The target is a gamma-glutamylcyclotransferase AIG2-like domain-containing protein from Pirellulaceae.

Target sequence: MTTEIQPTLDRINEIVHTTNATDLVVHSLARDTLLLTGSFDHCYYHEFEIHFRGVVYIGLPIYGIDSPVFSIASDPIRHLYSHLELEPDEILFEIHHDPEFHGGHRYYVAAREIELVEGMVYYYVREDLKPGERIADWVGNGG

Starting nanobody, numbered sequentially along the chain: DVQLVESGGGLVQPGGSLRLSCAASESSLLLIPMAWYRQGPGEQRELVAVIRMGGKTKYADSVKGRFTISRDNAKNMVYLLMSNLRPEDTAVYYCNRGGRGPWGQGTQVTVSS

Structure prediction before any mutation:
């Protein structure tokens, strides 16, 4: 588990650009935590989780973020968002959707922390979990 | 919602080819991503290929280079061209809107060694 910002962004970008797990969706928003999940097949599993904590601004679609590049927004961009009145410890993250398709589109999240959790999380019951794999908490009971 | 009907499956020898078809019941569906899934005997259903509205495609590693997903928006059709088939490609194949909605009956592909 890492809380370092730039190494975390670098690792996310590595996973997205070296595997087929390139599709991001909003999994949940609870209190001030935004959870994005990355996968090839969101129907049946996710392969990594991106936790934004201390979230104060969310400017992205619920799904359809493809092959993104994550970065810290440049100072000029942060200035364009000055209306958010971000604290010094609040970071404006840029998520550059699908940059190779017509230059893509840029989305933003403002938060205090970002954390990456790698590992398969299956959305169905199975018996053959490898170390580090999990089954999603909501699987199992029919209610 | 759109009803999707799969066809084109059959028995084929290893190394053979098949083209699966997916017919949509409504003409406005093709503003959304479409996908092929498969389920082998005793296995969990898995995503095989996706085609997005703009034509961008993605494939499972196990089929990349052998399978091609395509769509014909005028006919409301999605296709999966399968080449160089292997016994492990034996499965029921389903067309779906990225895992949304009910699953149809699918179409059986059997690759006999």
């Amino acid at each position: 588990m890492t809380t370092e910002i730039q190494p975390t962004l670098d690792r996310i970008n590595e996973i997205v650009h070296t595997t087929n797990a390139t599709d991001l969706v909003v999994h949940s928003l609870a209190r001030d935590t935004l959870l994005l999940t990355g996968s090839f097949d969101h129907c049946y599993y996710h392969e990594f989780e991106i936790h934004f904590r201390g979230v104060v601004y969310i400017g992205l679609p619920i799904y359809g973020i493809d092959s993104p590049v994550f970065s810290i927004a440049s100072d000029p961009i942060r200035h364009l968002y000055s209306h958010l009145e971000l604290e010094p410890d609040e970071i404006l993250f840029e998520i550059h959707h699908d940059p190779e398709f017509h230059g893509g589109h840029r989305y933003y999240v403002a938060a205090r922390e970002i954390e990456l959790v790698e590992g398969m999380v299956y959305y169905y019951v199975r018996e053959d979990l490898k170390p580090g794999e999990r089954i999603a908490d909501w699987v199992g009971n029919g209610g | 919602d759109v009803q999707l009907v799969e066809s084109g499956g059959g028995l084929v020898q290893p190394g053979g080819s098949l083209r699966l078809s997916c017919a949509a019941s409504e003409s406005s569906l093709l503003l959304i991503p479409m996908a092929w899934y498969r389920q082998g005997p005793g296995e969990q259903r898995e995503l095989v290929a996706v085609i997005r509205m703009g034509g961008k495609t993605k494939y499972a590693d196990s089929v990349k280079g052998r399978f091609t997903i395509s769509r014909d928006n005028a006919k409301n059709m999605v296709y999966l061209l399968m080449s160089n088939l292997r016994p492990e490609d034996t499965a029921v194949y389903y067309c779906n809107r990225g895992g949304r909605g009910p699953w149809g009956q699918g179409t059986q592909v059997t690759v006999s060694s």

All structures and binding outcomes described here are computed predictions, with no experimental measurement behind them.

## Mutant 1: R52K, Y59W, G99D

In the starting binder, R52 of CDR2 rests against target D66, Y59 makes a backbone hydrogen bond to target N20, and G99 of CDR3 grazes target C43. For the binder carrying R52K, Y59W and G99D, predicted association is on par with the running best, so the starting design stays.

K52 forms salt bridges with target D23 and D66, W59 keeps the backbone bond, and D99 remains marginal. Binder Y37 gains a hydrogen bond to target D41 as binder L47 loses one, and binder R100 engages target C43. Gains and losses may roughly cancel.

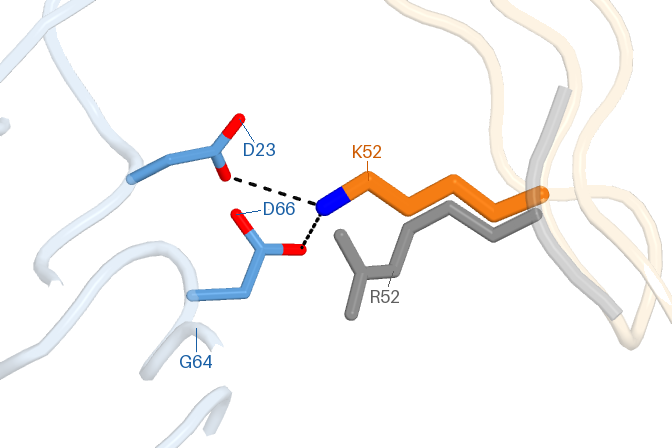
R52K beside target D23, G64 and D66, with the old side chain gray, the new one orange and target residues blue. Here and below, any dashes link polar atoms that lie close in one sampled model; the description keeps to bonds found in a majority of the models.

## Mutant 2: Y59G, R100Y

Binder Y59 bonds to target N20 through its backbone, and binder R100 lies against target Y63. The computed annotation for Y59G with R100Y is strongly affinity-reducing, and the pair is dropped.

No reliable binding pose emerges, so contacts cannot explain the loss. Glycine may loosen the backbone at 59, or tyrosine may be a poor replacement for the flexible, charged arginine.

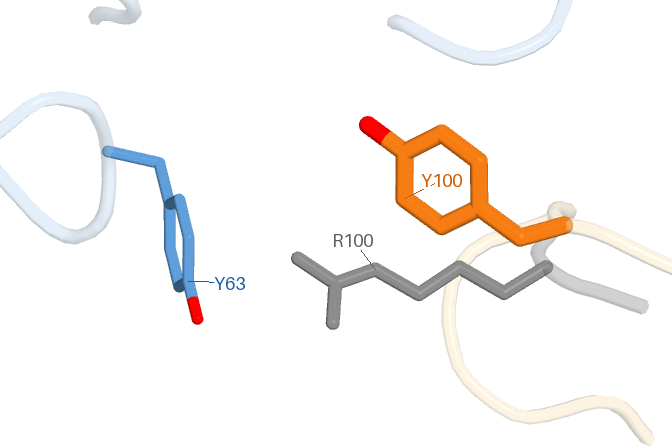
R100Y near target Y63, with the mutant laid onto the earlier design's pose.

## Mutant 3: G98Y, G99Q, G101P

Of these three CDR3 glycines, only G99 reaches the target, brushing C43. Provided G98Y, G99Q and G101P are present, the binder's hold is predicted to tighten, and this mutant becomes the running best.

Y98 lies against target D23 and hydrogen-bonds to the backbone of target F40. Q99 hydrogen-bonds to target D23 and H42, while P101 just reaches target C43. The new side chains plausibly fill unused space, and proline may stiffen the loop, but their contributions cannot be separated.

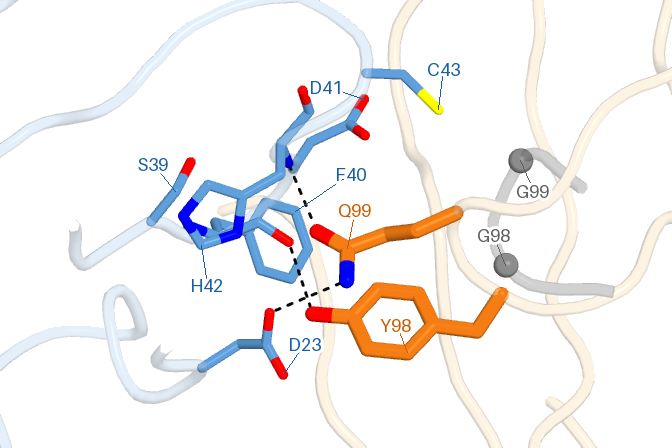
G99Q and G98Y near target D23 and S39 through C43, with the old binder laid onto the new pose.

## Mutant 4: K56F, Y98V

Binder K56 pairs with target D66 and D98 and hydrogen-bonds to target S67; binder Y98 contacts target D23 and F40. K56F with Y98V leaves the modelled hold far looser than that of the running best, and neither is kept.

The binder cannot be placed with confidence. Phenylalanine lacks the charge that suits two aspartates, and valine lacks tyrosine's reach and hydroxyl, so either could be responsible.

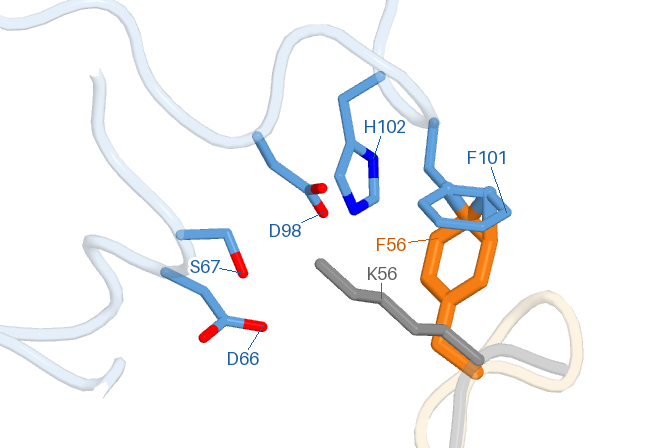
K56F with target D66, S67, D98, F101 and H102.

## Mutant 5: R52W, R100G

Binder R52 forms a salt bridge with target D66, and binder R100 leans on target Y63. After R52W and R100G, the binder is expected to hold on much more loosely than the running best, which stands.

The pose is too uncertain to assign contacts. Removing two positive charges from a binder facing an acidic surface is a plausible cause, as is the bulk of tryptophan.

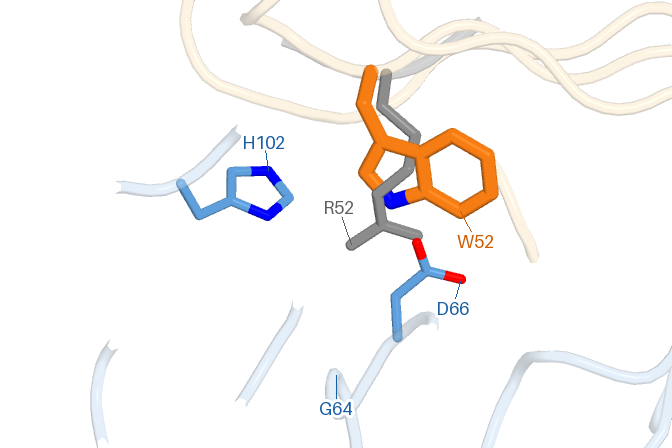
R52W with target G64, D66 and H102.

## Mutant 6: R52K, G54S

Here R52K and G54S are examined in CDR2, where R52 pairs with target D66 and G54 skims target F101. Predicted binding is enhanced, and both are carried forward.

K52 keeps the salt bridge, and S54 now sits against the ring of target F101. This added contact may account for the gain, although the serine is not tested alone.

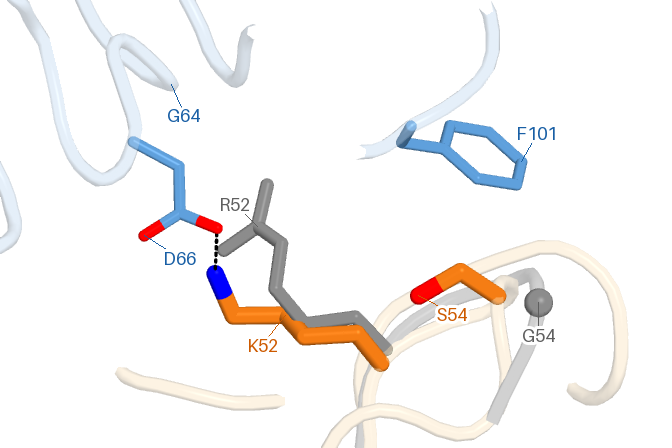
R52K and G54S with target G64, D66 and F101.

## Mutant 7: K56E, Q99Y

Binder K56 bridges target D66 and D98, and binder Q99 hydrogen-bonds to target D23 and H42. With K56E and Q99Y, predicted association is strongly disfavored relative to the running best, and the mutant is discarded.

No dependable pose is obtained. Glutamate at 56 would probably repel the two aspartates, and tyrosine at 99 may add crowding.

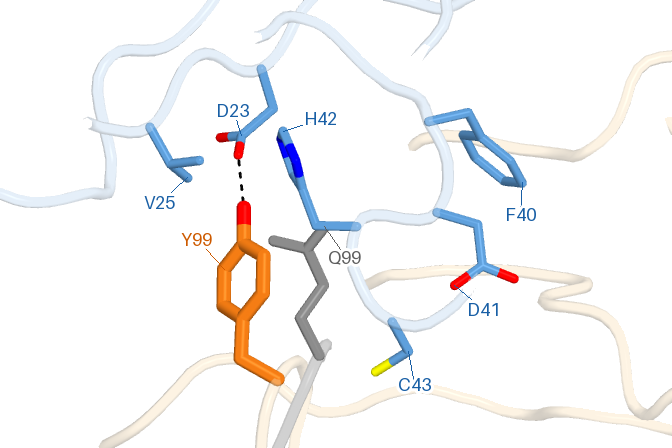
Q99Y with target D23, V25 and F40 through C43.

## Mutant 8: K52R, Y59L

Binder K52 pairs with target D66, and binder Y59 makes its backbone bond to target N20. K52R with Y59L is annotated as affinity-neutral in the prediction, leaving the running best unchanged.

R52 retains the salt bridge, L59 retains the backbone bond, and binder Y98 regains packing against target D23. Position 59 apparently needs no aromatic ring, consistent with a main-chain contact.

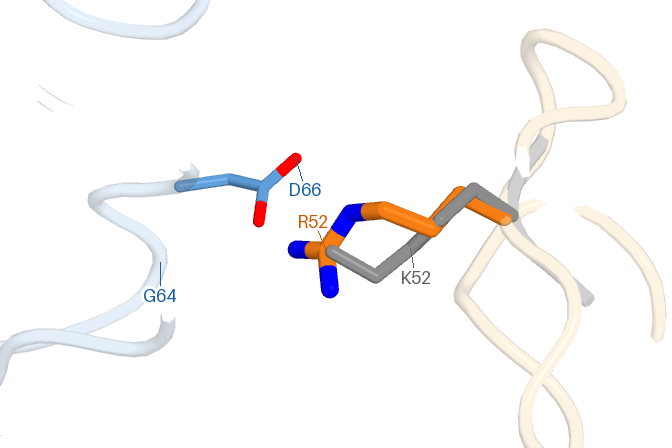
K52R with target G64 and D66.

## Mutant 9: P33N, Q99G

Binder P33, in CDR1, has no persistent target contact, whereas Q99 bonds to target D23 and H42. Provided P33N and Q99G are present, the hold is expected to tighten, making this the running best.

N33 stays off the target, and G99 only brushes target C43. However, binder K52 and K58 gain salt bridges to target D23, and binder Y98 gains a hydrogen bond to it. Removing glutamine may free D23 for these partners, though an indirect effect of N33 is also possible.

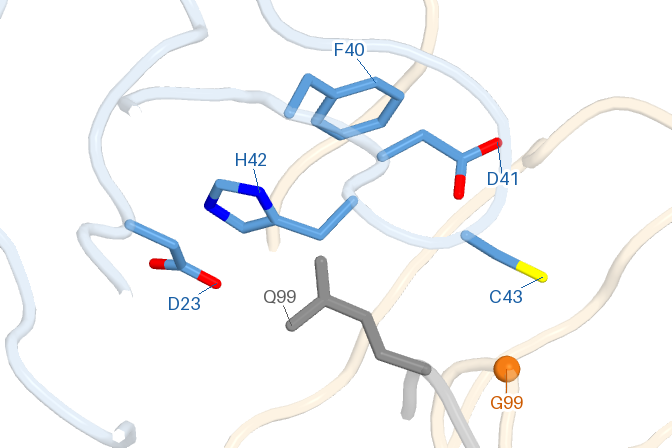
Q99G with target D23 and F40 through C43.

## Mutant 10: S54D, G99R

Binder S54 rests on target F101, and binder G99 lightly touches target C43. S54D with G99R leaves the predicted hold much looser, and the running best is retained.

D54 still meets F101 but lies near the like charge of target D98. R99 contacts target Y63 and pairs with target D23, while binder K52 and K58 lose their bridges to it. Repulsion and competition for D23 probably outweigh the new contacts.

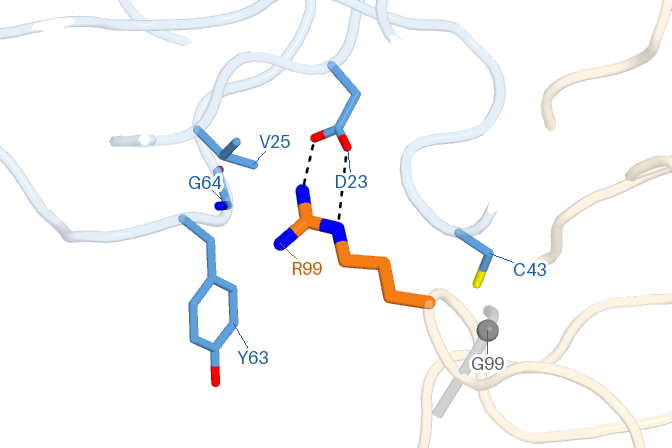
G99R with target D23, V25, C43, Y63 and G64.

## Mutant 11: V50S, K52Y

In CDR2, V50 grazes target F40, and K52 bridges target D23 and D66. After V50S and K52Y, the modelled binder holds on far more loosely than the running best, so both are dropped.

S50 makes no lasting contact, and Y52 lies against target D66 without offsetting its charge. The two lost salt bridges are the likeliest cause, though serine may contribute.

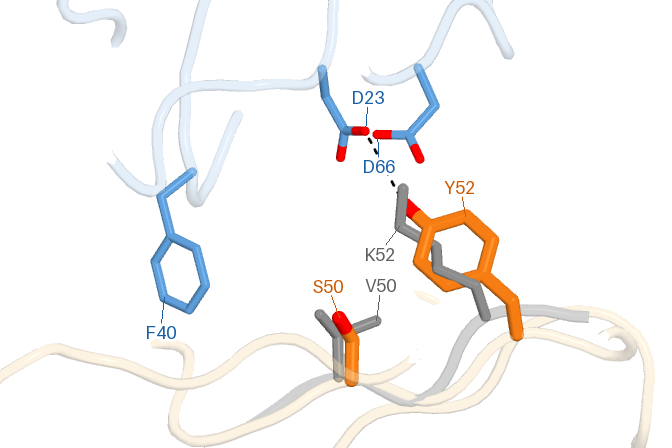
K52Y and V50S with target D23, F40 and D66.

## Mutant 12: Y59M, Y98V

Here Y59M and Y98V are examined. Binder Y59 bonds to target N20, and binder Y98 to target D23 and the F40 backbone. Computed binding is greatly diminished, and the mutant is set aside.

M59 preserves the backbone bond, but V98 has no stable target contact, and binder L47 loses its bond to target D41. Because tryptophan and leucine at 59 appear in neutral mutants, the loss more likely arises at 98.

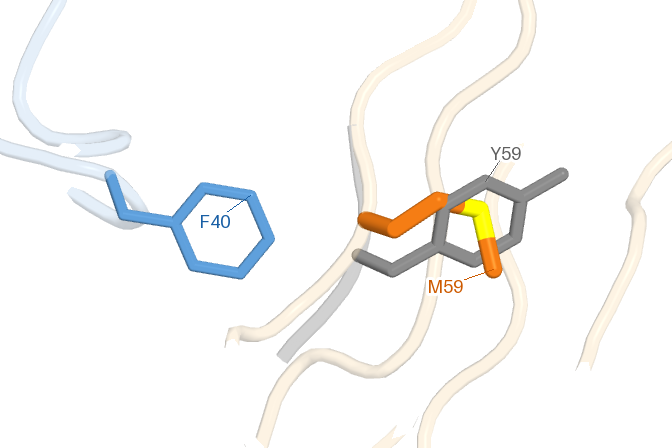
Y59M with target F40.

## Mutant 13: K52R, K56N, Y98H

Binder K52 and K56 together pair with target D23, D66 and D98, while binder Y98 engages target D23 and F40. For the binder carrying K52R, K56N and Y98H, predicted association is heavily disfavored, and none is adopted.

R52 bridges only target D66, and N56 and H98 make only glancing contacts. Binder K58 also loses target D23. The shorter residues at 56 and 98 seem unable to sustain the polar network.

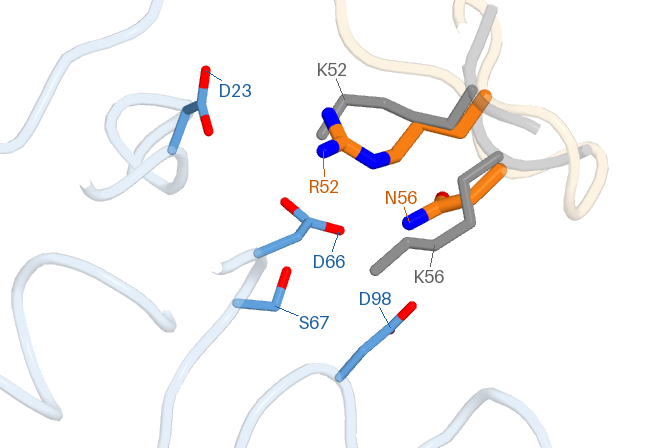
K52R and K56N with target D23, D66, S67 and D98.

## Mutant 14: S54T, G99D

Binder S54 contacts target F101, and binder G99 skims target C43. The predicted annotation for S54T with G99D is affinity-neutral, so the running best stays.

T54 keeps the F101 contact. D99 meets target H42 and bonds to its backbone, but approaches the negative charge of target D41, which loses its bond to binder Y37. Binder W103 gains contact with target Y44. These effects appear to balance.

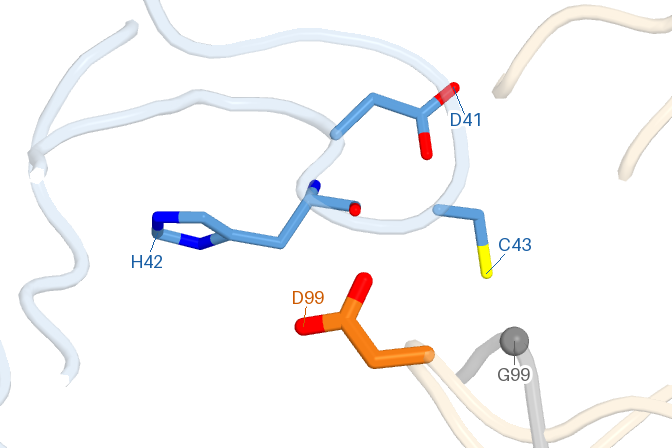
G99D with target D41, H42 and C43.

## Mutant 15: K52H, S54F

Binder K52 pairs with target D23 and D66, and binder S54 lies on target F101. With K52H and S54F present, the hold is predicted to loosen sharply, and neither is retained.

F54 contacts target F101 and H102, but H52 has no lasting partner, and binder Y37 and Y98 each lose a hydrogen bond. The added aromatic contact apparently cannot replace the lost polar ones.

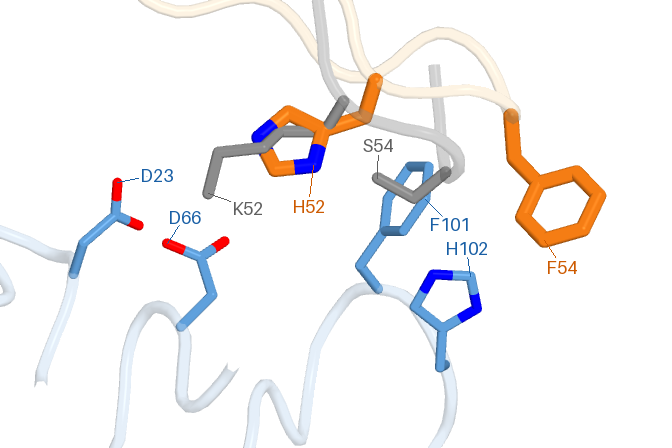
S54F and K52H with target D23, D66, F101 and H102.

## Mutant 16: K52Y, Y98R

Binder K52 and Y98 share target D23 and also contact target D66 and F40, respectively. K52Y with Y98R leaves the computed hold far looser than that of the running best, which is kept.

R98 pairs with target D23 and preserves the bond to the F40 backbone, but Y52 scarcely reaches target D66, and binder K58 loses D23. A positive charge at 98 seems not to compensate for its removal at 52.

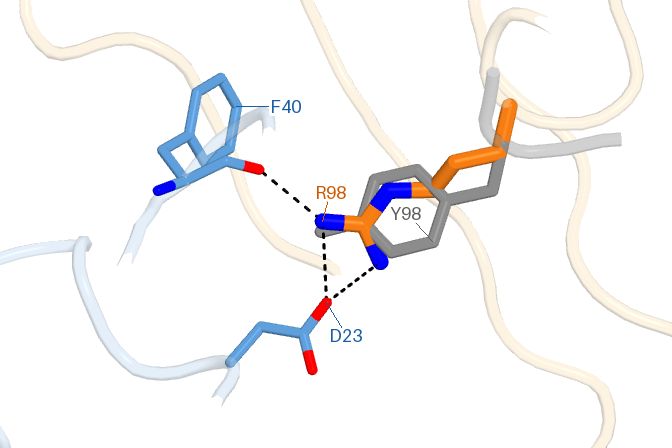
Y98R with target D23 and F40.

## Mutant 17: K58Y, Y98I

Binder K58, in CDR2, bridges target D23 and D66, hydrogen-bonds to target T22 and lies along target F40. Binder Y98 also engages D23 and F40. After K58Y and Y98I, the binder is predicted to hold on much more loosely, and the pair is rejected.

No trustworthy pose is available to explain this. Losing lysine's charge and the hydroxyl at 98 could each disrupt the network around target D23.

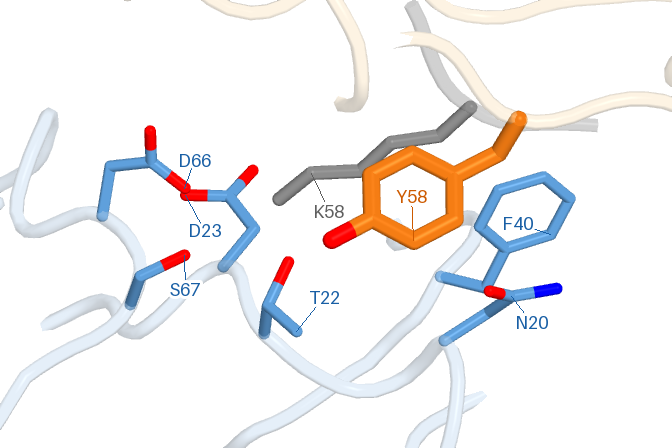
K58Y with target N20, T22, D23, F40, D66 and S67.

## Overall best design

Mutant 9 is the overall best, with predicted binding far better than the start and an interface modelled with moderate confidence. It carries P33N, R52K, G54S, G98Y and G101P, with position 99 restored to glycine.

Final sequence: DVQLVESGGGLVQPGGSLRLSCAASESSLLLINMAWYRQGPGEQRELVAVIKMSGKTKYADSVKGRFTISRDNAKNMVYLLMSNLRPEDTAVYYCNRYGRPPWGQGTQVTVSS

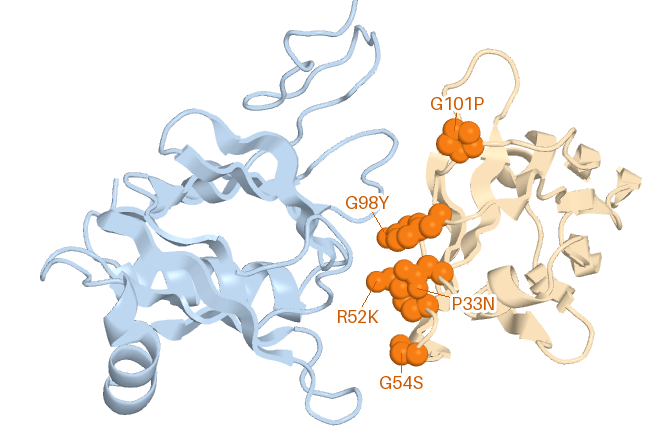
The whole final complex, with the target pale blue, the binder pale orange and side chains that differ from the start as orange spheres.

The predictions favor a binder that meets target D23, D66 and D98 with lysines at 52, 56 and 58. Arginine at 52 is tolerated in some backgrounds but reaches only D66. Tyrosine suits binder position 98, where it links target D23 and the F40 backbone. Serine or threonine fits at 54, against target F101, and glycine suffices at 99, while 59 acts through its backbone and accepts some variation. Binder framework residues Y37, Q44, R45 and L47 cover target F40, D41, Y44 and Y124, although no substitution tests them.

The predictions disfavor neutral or acidic replacements for the three lysines, loss of binder Y98, aspartate at 54, and large residues at 99 that may crowd target D23. Both mutants lacking binder R100 also fare poorly. Because every mutant combines substitutions, these preferences for individual positions remain inferences.